Designing an antibody Fv against a DUF2384 domain-containing protein from Shewanella sp. SG41-4

Target sequence: MTTKDEFDALLINHDDVKKEVLALFNGRCDVALEWLKETRPQLMGVSPSSIIDTDKQRVLDLIFQIKTGDIS

Starting heavy (HC) and light (LC) variable domains, each numbered sequentially: VH: QVQLQQPGAELVKPGTSMKLSCKASGYTFTDYYIHWVKQRPGQGLEWIGMIRVSKGSAKYNENFKSKATLTVDKSSSTAYMQFSSLTSEDSAVYYCVRQGDSEEGGVANLKYWGQGTTLTVSS VL: DIVLTQSPASLAVSLGQRATISCRASESVYLDLLNILHWYQQKPGQPPKLLIFRADLLDSGIPVRFSGSGSRTDFTLTINPVEADDVATYYCHQRSKLPSTFGSGTKLEIK

Here is the predicted structure of the unmutated complex.
């Protein structure tokens, strides 16, 4: 399975997150997949991928904060 | 097509307050932040702060918190920076700036600059 | 605040040669797998112009003779080959931490 295949499978029902995270990482699926799988302090120590099905809005809000530089 | 229009020059006396304008066009004004940057003659660049247009909420460089207030008028697509009690140290060029689009990989960059307003505070 | 130290403060480079400009951050600008450091060109009487964003990505319409590299605290802008149109002051800029800060600038001249 390629990195692109894993990325696509992870986000198969999350086209909104897929669009936003690809834009964030300039189309680089490998970096986007790494970001999705790593735990984040801004998410209280969980990964974006672990909450994407249950609290997608928190993932979208974090992406927005990173894009705009409106951190903390 | 994105444009930020600023007056070219302003001359004011010390101790007054005034408001610098930044008229936005060519995009949906409420979708973006507006940043303000100070540049003294022959010197570098200082970030003053930013305002989230959709909410009217601002964040400031601590060095400018007591000097500047950022506001927007959504109906006229205009951002403002208001000074309190001007001094000669406030003489500079002031830029308003919009960041690049997220679809183009624009992450926290400053891409669309106004031409700047040259503010002169003099007795 | 993150201090960005640029070197050299000025340089003179012959047409067709390589110019290298350094930017060093007092603490890492690496956030969420991104180096949030940008490069700007400013000519007298003009606003700054974005050249490179996120350390190494070329903004639309910028010639490929501009390139950026580096990570975390140490960054480089390279202009190769230098052309007459490149006479300007160059600034690095970070947004990984508020307040956003700029380097002190590097003035490029043709010798």
């Amino acid at each position: 399975m390629t990195t692109k295949d894993e990325f696509d499978a992870l986000l198969i029902n999350h086209d909104d997150v897929k669009k936003e995270v690809l834009a964030l990482f300039n189309g680089r699926c490998d970096v986007a997949l790494e970001w999705l799988k790593e735990t984040r302090p801004q998410l209280m120590g969980v990964s974006p991928s672990s909450i994407i099905d249950t609290d997608k809005q928190r993932v979208l809000d974090l992406i927005f904060q990173i894009k705009t530089g409106d951190i903390s | 097509q994105v444009q930020l229009q600023q007056p070219g020059a302003e001359l004011v006396k010390p101790g007054t307050s005034m408001k610098l304008s930044c008229k936005a066009s060519g995009y949906t004004f409420t979708d973006y932040y507006i940043h303000w940057v100070k540049q003294r003659p022959g010197q570098g660049l200082e970030w003053i702060g930013m305002i989230r247009v959709s909410k009217g909420s601002a964040k400031y460089n601590e060095n400018f918190k007591s000097k500047a207030t950022l506001t927007v008028d959504k109906s006229s697509s205009t951002a403002y920076m208001q000074f309190s009690s001007l001094t000669s140290e406030d003489s500079a060029v002031y830029y308003c700036v919009r960041q690049g689009d997220s679809e183009e990989g624009g992450v926290a960059n400053l891409k669309y600059w106004g031409q700047g307003t040259t503010l002169t505070v003099s007795s | 605040d993150i201090v960005l130290t640029q070197s050299p403060a000025s340089l003179a480079v012959s047409l067709g040669q390589r110019a290298t400009i350094s930017c060093r951050a007092s603490e890492s600008v690496y956030l969420d797998l991104l180096n949030i450091l940008h490069w700007y060109q400013q000519k007298p009487g003009q606003p700054p112009k974005l050249l490179i964003f996120r350390a190494d990505l070329l903004d639309s319409g910028i010639p490929v003779r501009f390139s950026g590299s580096g990570s975390r605290t140490d960054f480089t802008l390279t202009i190769n080959p230098v052309e007459a149109d490149d006479v300007a002051t160059y600034y690095c800029h970070q947004r990984s931490k508020l307040p956003s800060t700029f380097g002190s600038g590097t003035k490029l001249e043709i010798k």

All structures and binding outcomes here are computed predictions, with no affinity measurements behind them.

What happens when HC Gln99→Leu in CDR-H3 is combined with LC Leu98→Asn in CDR-L3? Predicted binding is improved, and this variant becomes the parent. HC Leu99 trades a hydrogen bond to the target's Lys67 backbone for packing against target Thr68. LC Asn98 replaces glancing contact with target Gly69 and Ile71 with a hydrogen bond to the Ile71 backbone. Made together, the changes cannot be credited separately.

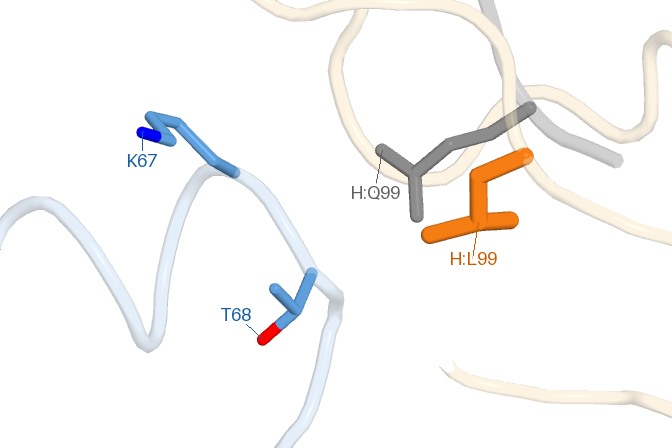
HC Gln99→Leu beside target Lys67 and Thr68, with the old side chain gray, the new one orange and target residues blue. Here and below, any dashes link polar atoms that lie close in one sampled model; the discussion ignores those that don't recur across predictions.

How does HC Leu99→Val fare? It is predicted to impair binding greatly, so the parent stays. Valine only grazes target Thr68, and HC Arg52 loses its contact with target Phe64. Both side chains are hydrophobic, so leucine's longer reach probably matters.

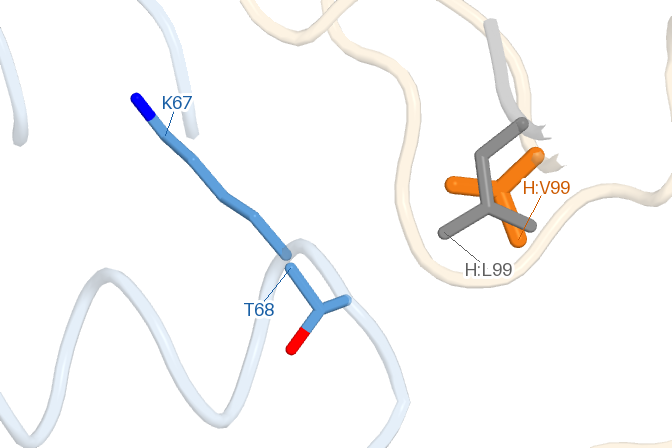
HC Leu99→Val with target Lys67 and Thr68.

What does HC Val107→Leu do in CDR-H3? The change is computed to be highly unfavorable and is dropped. Valine rests against Ile66 in a target helix, whereas the leucine variant cannot be placed reliably on the target. The space may suit only a compact side chain.

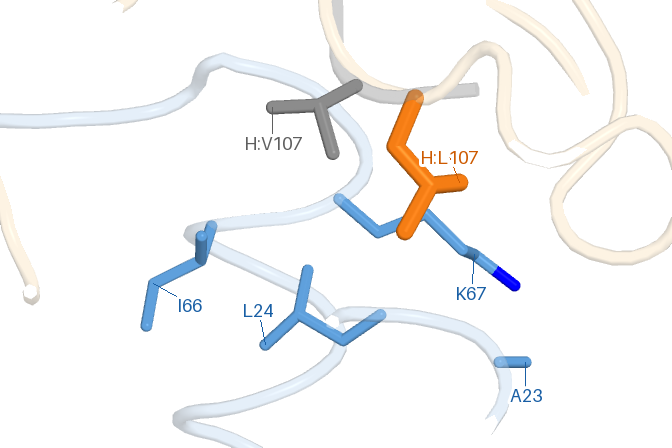
HC Val107→Leu with target Ala23, Leu24, Ile66 and Lys67.

What about the neighboring HC Ala108→Ser? Predicted binding is reduced, and alanine stays. Serine keeps the backbone-to-backbone hydrogen bond with target Lys67 and adds one to the target's Gly69 backbone. However, LC Arg95 stops packing against that glycine, and LC Asn98 loses its bond to target Ile71. The hydroxyl may gain its partner at the cost of the light chain's fit.

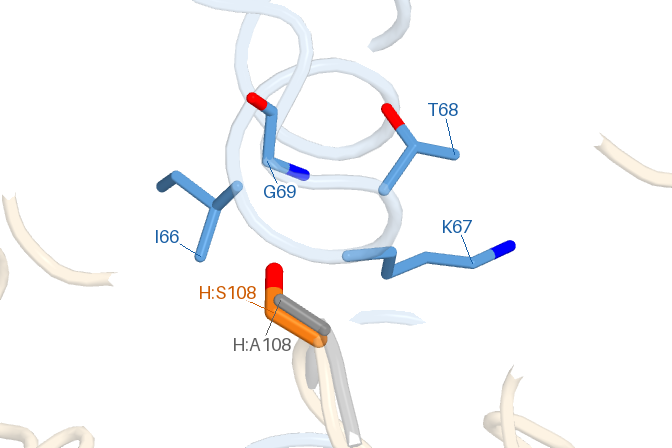
HC Ala108→Ser with target Ile66, Lys67, Thr68 and Gly69.

What follows from LC Leu34→Trp in CDR-L1? This is predicted to be very harmful and is not kept. Leucine lies against target Phe25, but tryptophan leaves the complex without a dependable arrangement. Its large, rigid indole ring may not fit against this helix.

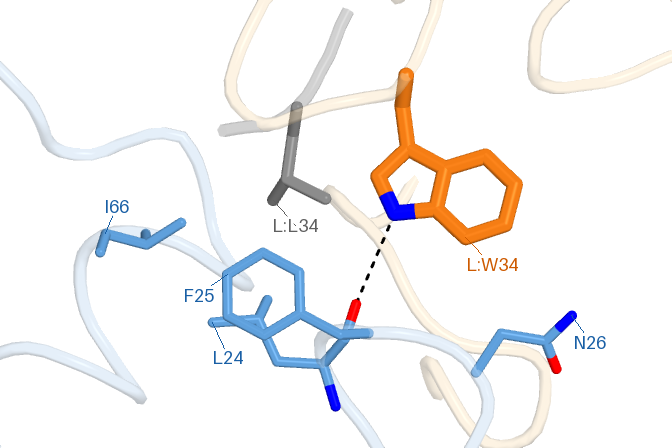
LC Leu34→Trp with target Leu24, Phe25, Asn26 and Ile66.

How does HC Gly106→Thr in CDR-H3 affect the design? Predicted binding improves, giving a new parent. Either residue merely brushes target Lys67, and HC Ser102 stops packing against that lysine, so contacts do not explain the gain. Threonine might restrict the flexible loop in a useful way.

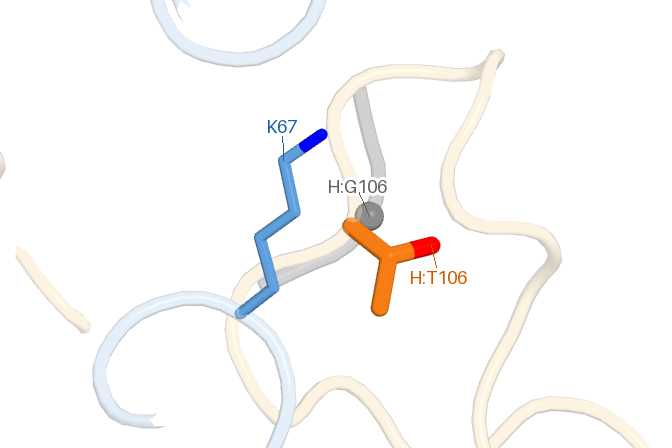
HC Gly106→Thr near target Lys67.

What is the effect of LC Asp32→Gly in CDR-L1? Predicted binding is sharply reduced, so aspartate remains. It forms a salt bridge with target Arg40, hydrogen bonds to target Trp35 and Gln42, and sits against target Ile66. Glycine has no side chain to do this work, and the variant yields no trustworthy binding geometry. The carboxylate looks like an anchor.

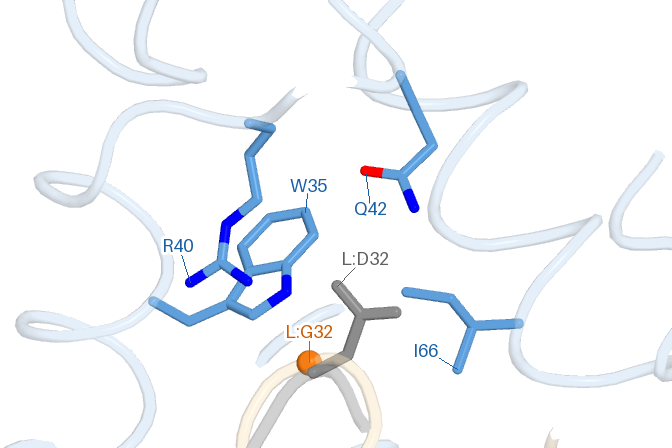
LC Asp32→Gly with target Trp35, Arg40, Gln42 and Ile66.

Where does HC Glu103→Asp in CDR-H3 leave the design? Predicted binding is essentially unchanged, and the parent is retained. Neither acid makes lasting contact with the target, which probably explains why length matters little. Next door, HC Ser102 now hydrogen bonds to target Lys67 through its backbone instead of its side chain.

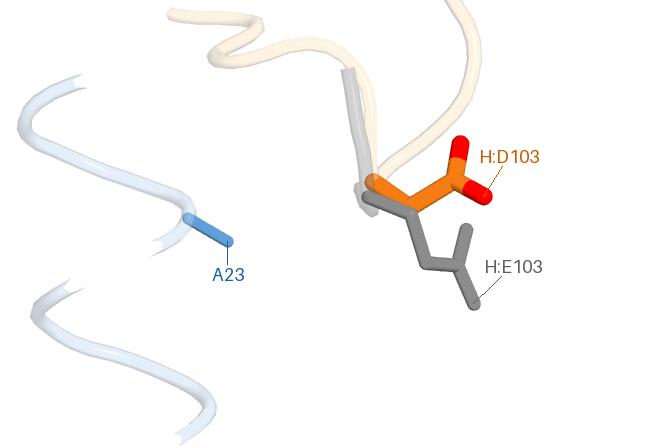
HC Glu103→Asp near target Ala23.

What if LC Asn98→Leu restores the starting residue? The change is predicted to be harmless but no advance, so asparagine stays. Packing against target Ile71 replaces the hydrogen bond to its backbone, while LC Leu57 loses contact with target Asn26. Either chemistry seems acceptable here, suggesting that HC Leu99 supplied most of the first variant's gain.

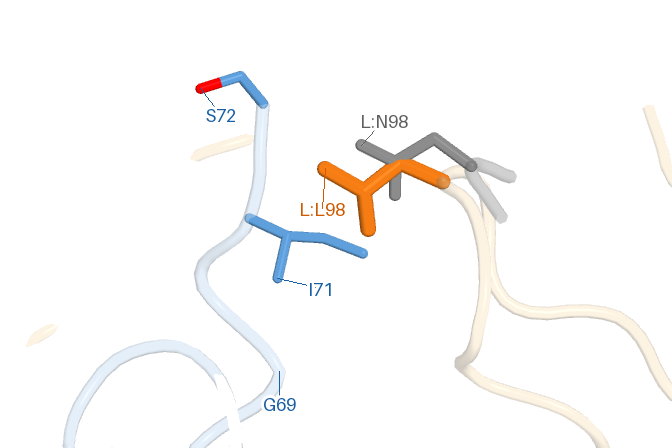
LC Asn98→Leu with target Gly69, Ile71 and Ser72.

How does the charge reversal HC Glu104→Arg in CDR-H3 turn out? Predicted binding stays about level, and the parent stands. Neither side chain engages the target consistently, so the charge apparently has no partner. LC Leu33 loses contact with target Phe25, and LC Leu57 with target Asn26, at no evident cost.

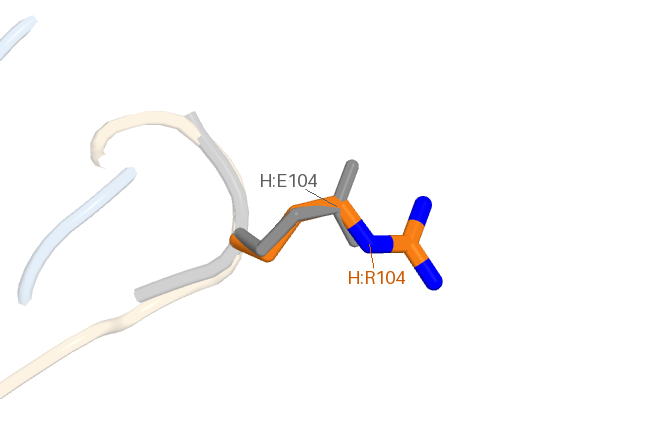
HC Glu104→Arg, with no target residue close enough to draw.

What comes of pairing HC Met50→Asn in CDR-H2 with HC Thr106→Asp? The pair is predicted to impair binding severely and is discarded. The shorter asparagine gives up methionine's packing against Asp70 in a target loop, and aspartate loses threonine's faint contact with target Lys67 rather than forming a salt bridge. HC Ser102 packs against that lysine again, while LC Leu57 leaves target Asn26. Either change, or both, could be responsible.

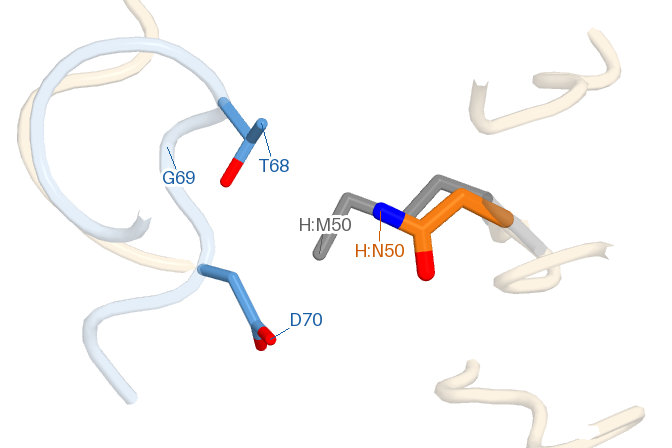
HC Met50→Asn with target Thr68, Gly69 and Asp70.

How do HC Tyr33→Trp in CDR-H1 and HC Val107→Leu perform together? They are computed to be strongly unfavorable, and neither is kept. In the parent, HC Tyr33 lies against target Phe64, Thr68 and Asp70 and hydrogen bonds to the aspartate, while HC Val107 meets target Ile66. The variant has no reliably modelled placement. Since HC Leu107 alone did the same, this says little about tryptophan.

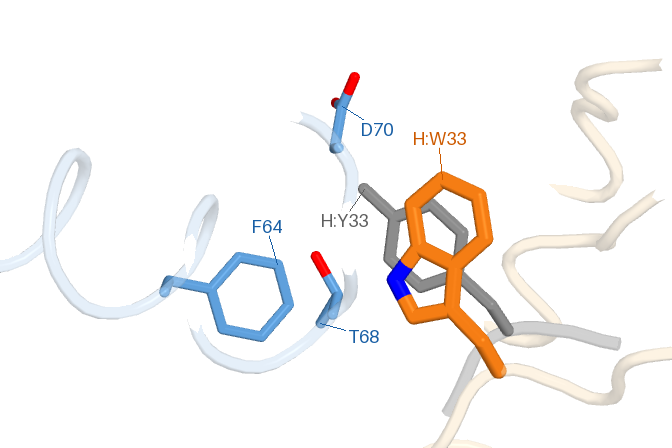
HC Tyr33→Trp with target Phe64, Thr68 and Asp70.

What does HC Gly105→Asn in CDR-H3 bring? It is predicted to be harmful, so glycine stays. Glycine only skims target Ala23, whereas asparagine packs against and hydrogen bonds to target Asn26. Meanwhile, LC Leu57 loses contact with Asn26, and HC Ser102 bonds to target Lys67 through its backbone instead. Both shifts also occur in neutral variants, so the cost may lie in losing a backbone shape that glycine allows.

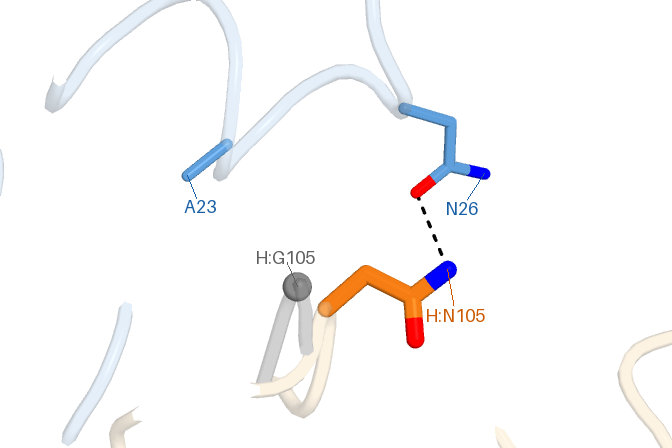
HC Gly105→Asn with target Ala23 and Asn26.

What does HC Tyr33→Trp do alone? Predicted binding is greatly reduced, and tyrosine is kept. Tryptophan still lies against target Thr68 and Asp70, but loses the hydrogen bond to Asp70 and the contact with target Phe64. HC Met50 also parts from target Asp70, and LC Leu33 from target Phe25. Tyrosine's ring size and hydroxyl position both seem to suit this site.

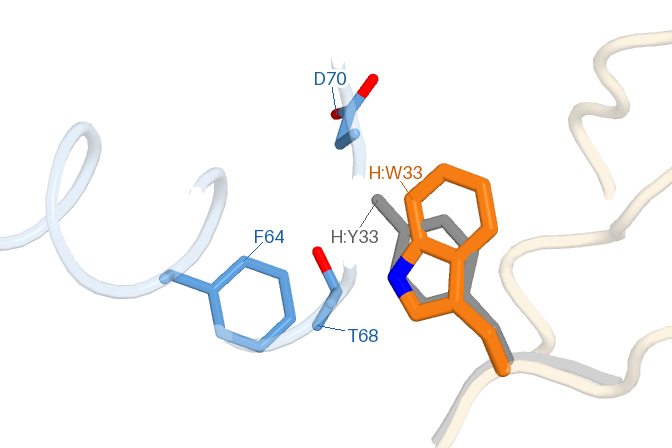
HC Tyr33→Trp as a single change, with target Phe64, Thr68 and Asp70.

What results from LC Arg54→Lys in CDR-L2? The change is computed to be favorable, and the variant becomes the parent. Lysine keeps the positive charge and arginine's hydrogen bonds to target Asn26 and the target's Leu24 backbone, while LC Leu57 loses contact with Asn26. The contacts offer no clear reason for the gain, though the smaller charged group may fit more easily.

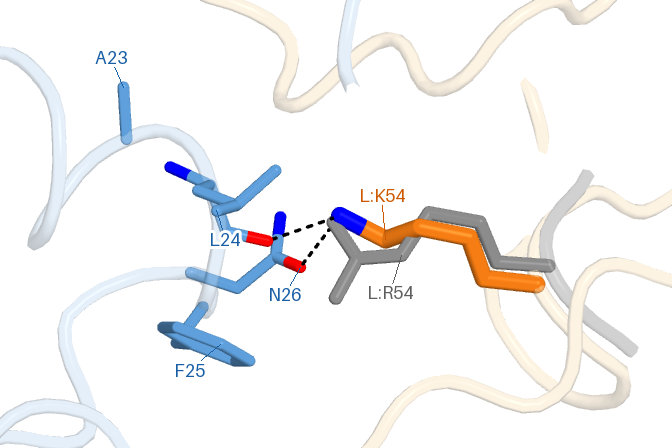
LC Arg54→Lys with target Ala23, Leu24, Phe25 and Asn26.

What happens with HC Thr106→Gln? It is predicted to impair binding, so threonine remains. Both residues make only marginal contact with target Lys67, and HC Ser102 regains its packing there. As threonine outperforms both glycine and glutamine, its short, branched side chain may help shape the loop.

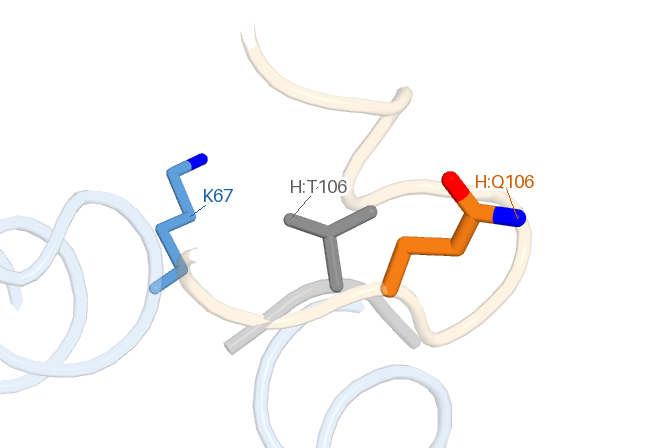
HC Thr106→Gln near target Lys67.

The best design carries HC Gln99→Leu, HC Gly106→Thr, LC Arg54→Lys and LC Leu98→Asn. Its predicted binding is greatly improved over the start, and its interface is modelled with confidence.

Final sequences: VH: QVQLQQPGAELVKPGTSMKLSCKASGYTFTDYYIHWVKQRPGQGLEWIGMIRVSKGSAKYNENFKSKATLTVDKSSSTAYMQFSSLTSEDSAVYYCVRLGDSEEGTVANLKYWGQGTTLTVSS VL: DIVLTQSPASLAVSLGQRATISCRASESVYLDLLNILHWYQQKPGQPPKLLIFKADLLDSGIPVRFSGSGSRTDFTLTINPVEADDVATYYCHQRSKNPSTFGSGTKLEIK

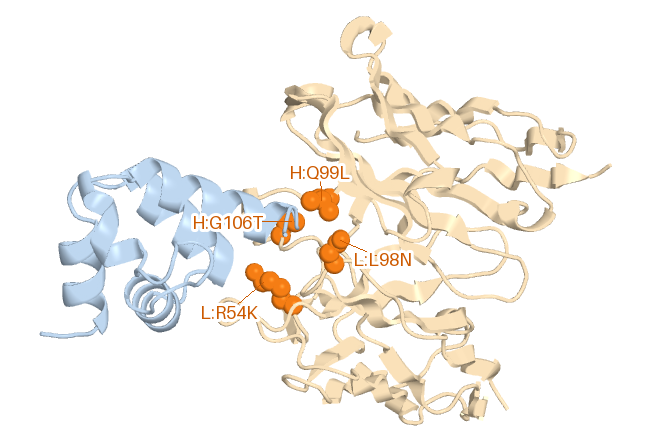
The final complex, with the target pale blue, the binder pale orange and side chains that differ from the start as orange spheres.

For the target stretch from Phe64 to Asp70, the predictions favor closely sized side chains: HC Tyr33 to cover Phe64 and Thr68 and bond to Asp70, HC Leu99 to reach Thr68, a compact HC Val107 against Ile66, and a small, nonpolar HC Ala108 whose backbone pairs with Lys67. HC Met50 and Lys59 also meet target Asp70, HC Arg52 meets target Phe64, and LC Arg95 meets target Gly69, though none is tested alone.

Elsewhere, they favor the acidic LC Asp32 facing target Trp35, Arg40 and Gln42, a moderately sized hydrophobic LC Leu34 against target Leu24 and Phe25, with the untested LC Leu33 alongside, and LC Lys54 donating hydrogen bonds to target Leu24 and Asn26. Within CDR-H3, HC Gly105 and Thr106 are preferred despite little direct contact, while HC positions 103 and 104 and LC position 98 tolerate the changes tried.

The predictions argue against enlarging HC Tyr33, HC Val107 or LC Leu34, shortening HC Leu99, removing the side chain of LC Asp32, or adding polar groups at HC positions 105 and 108, where new hydrogen bonds come with weaker predicted binding.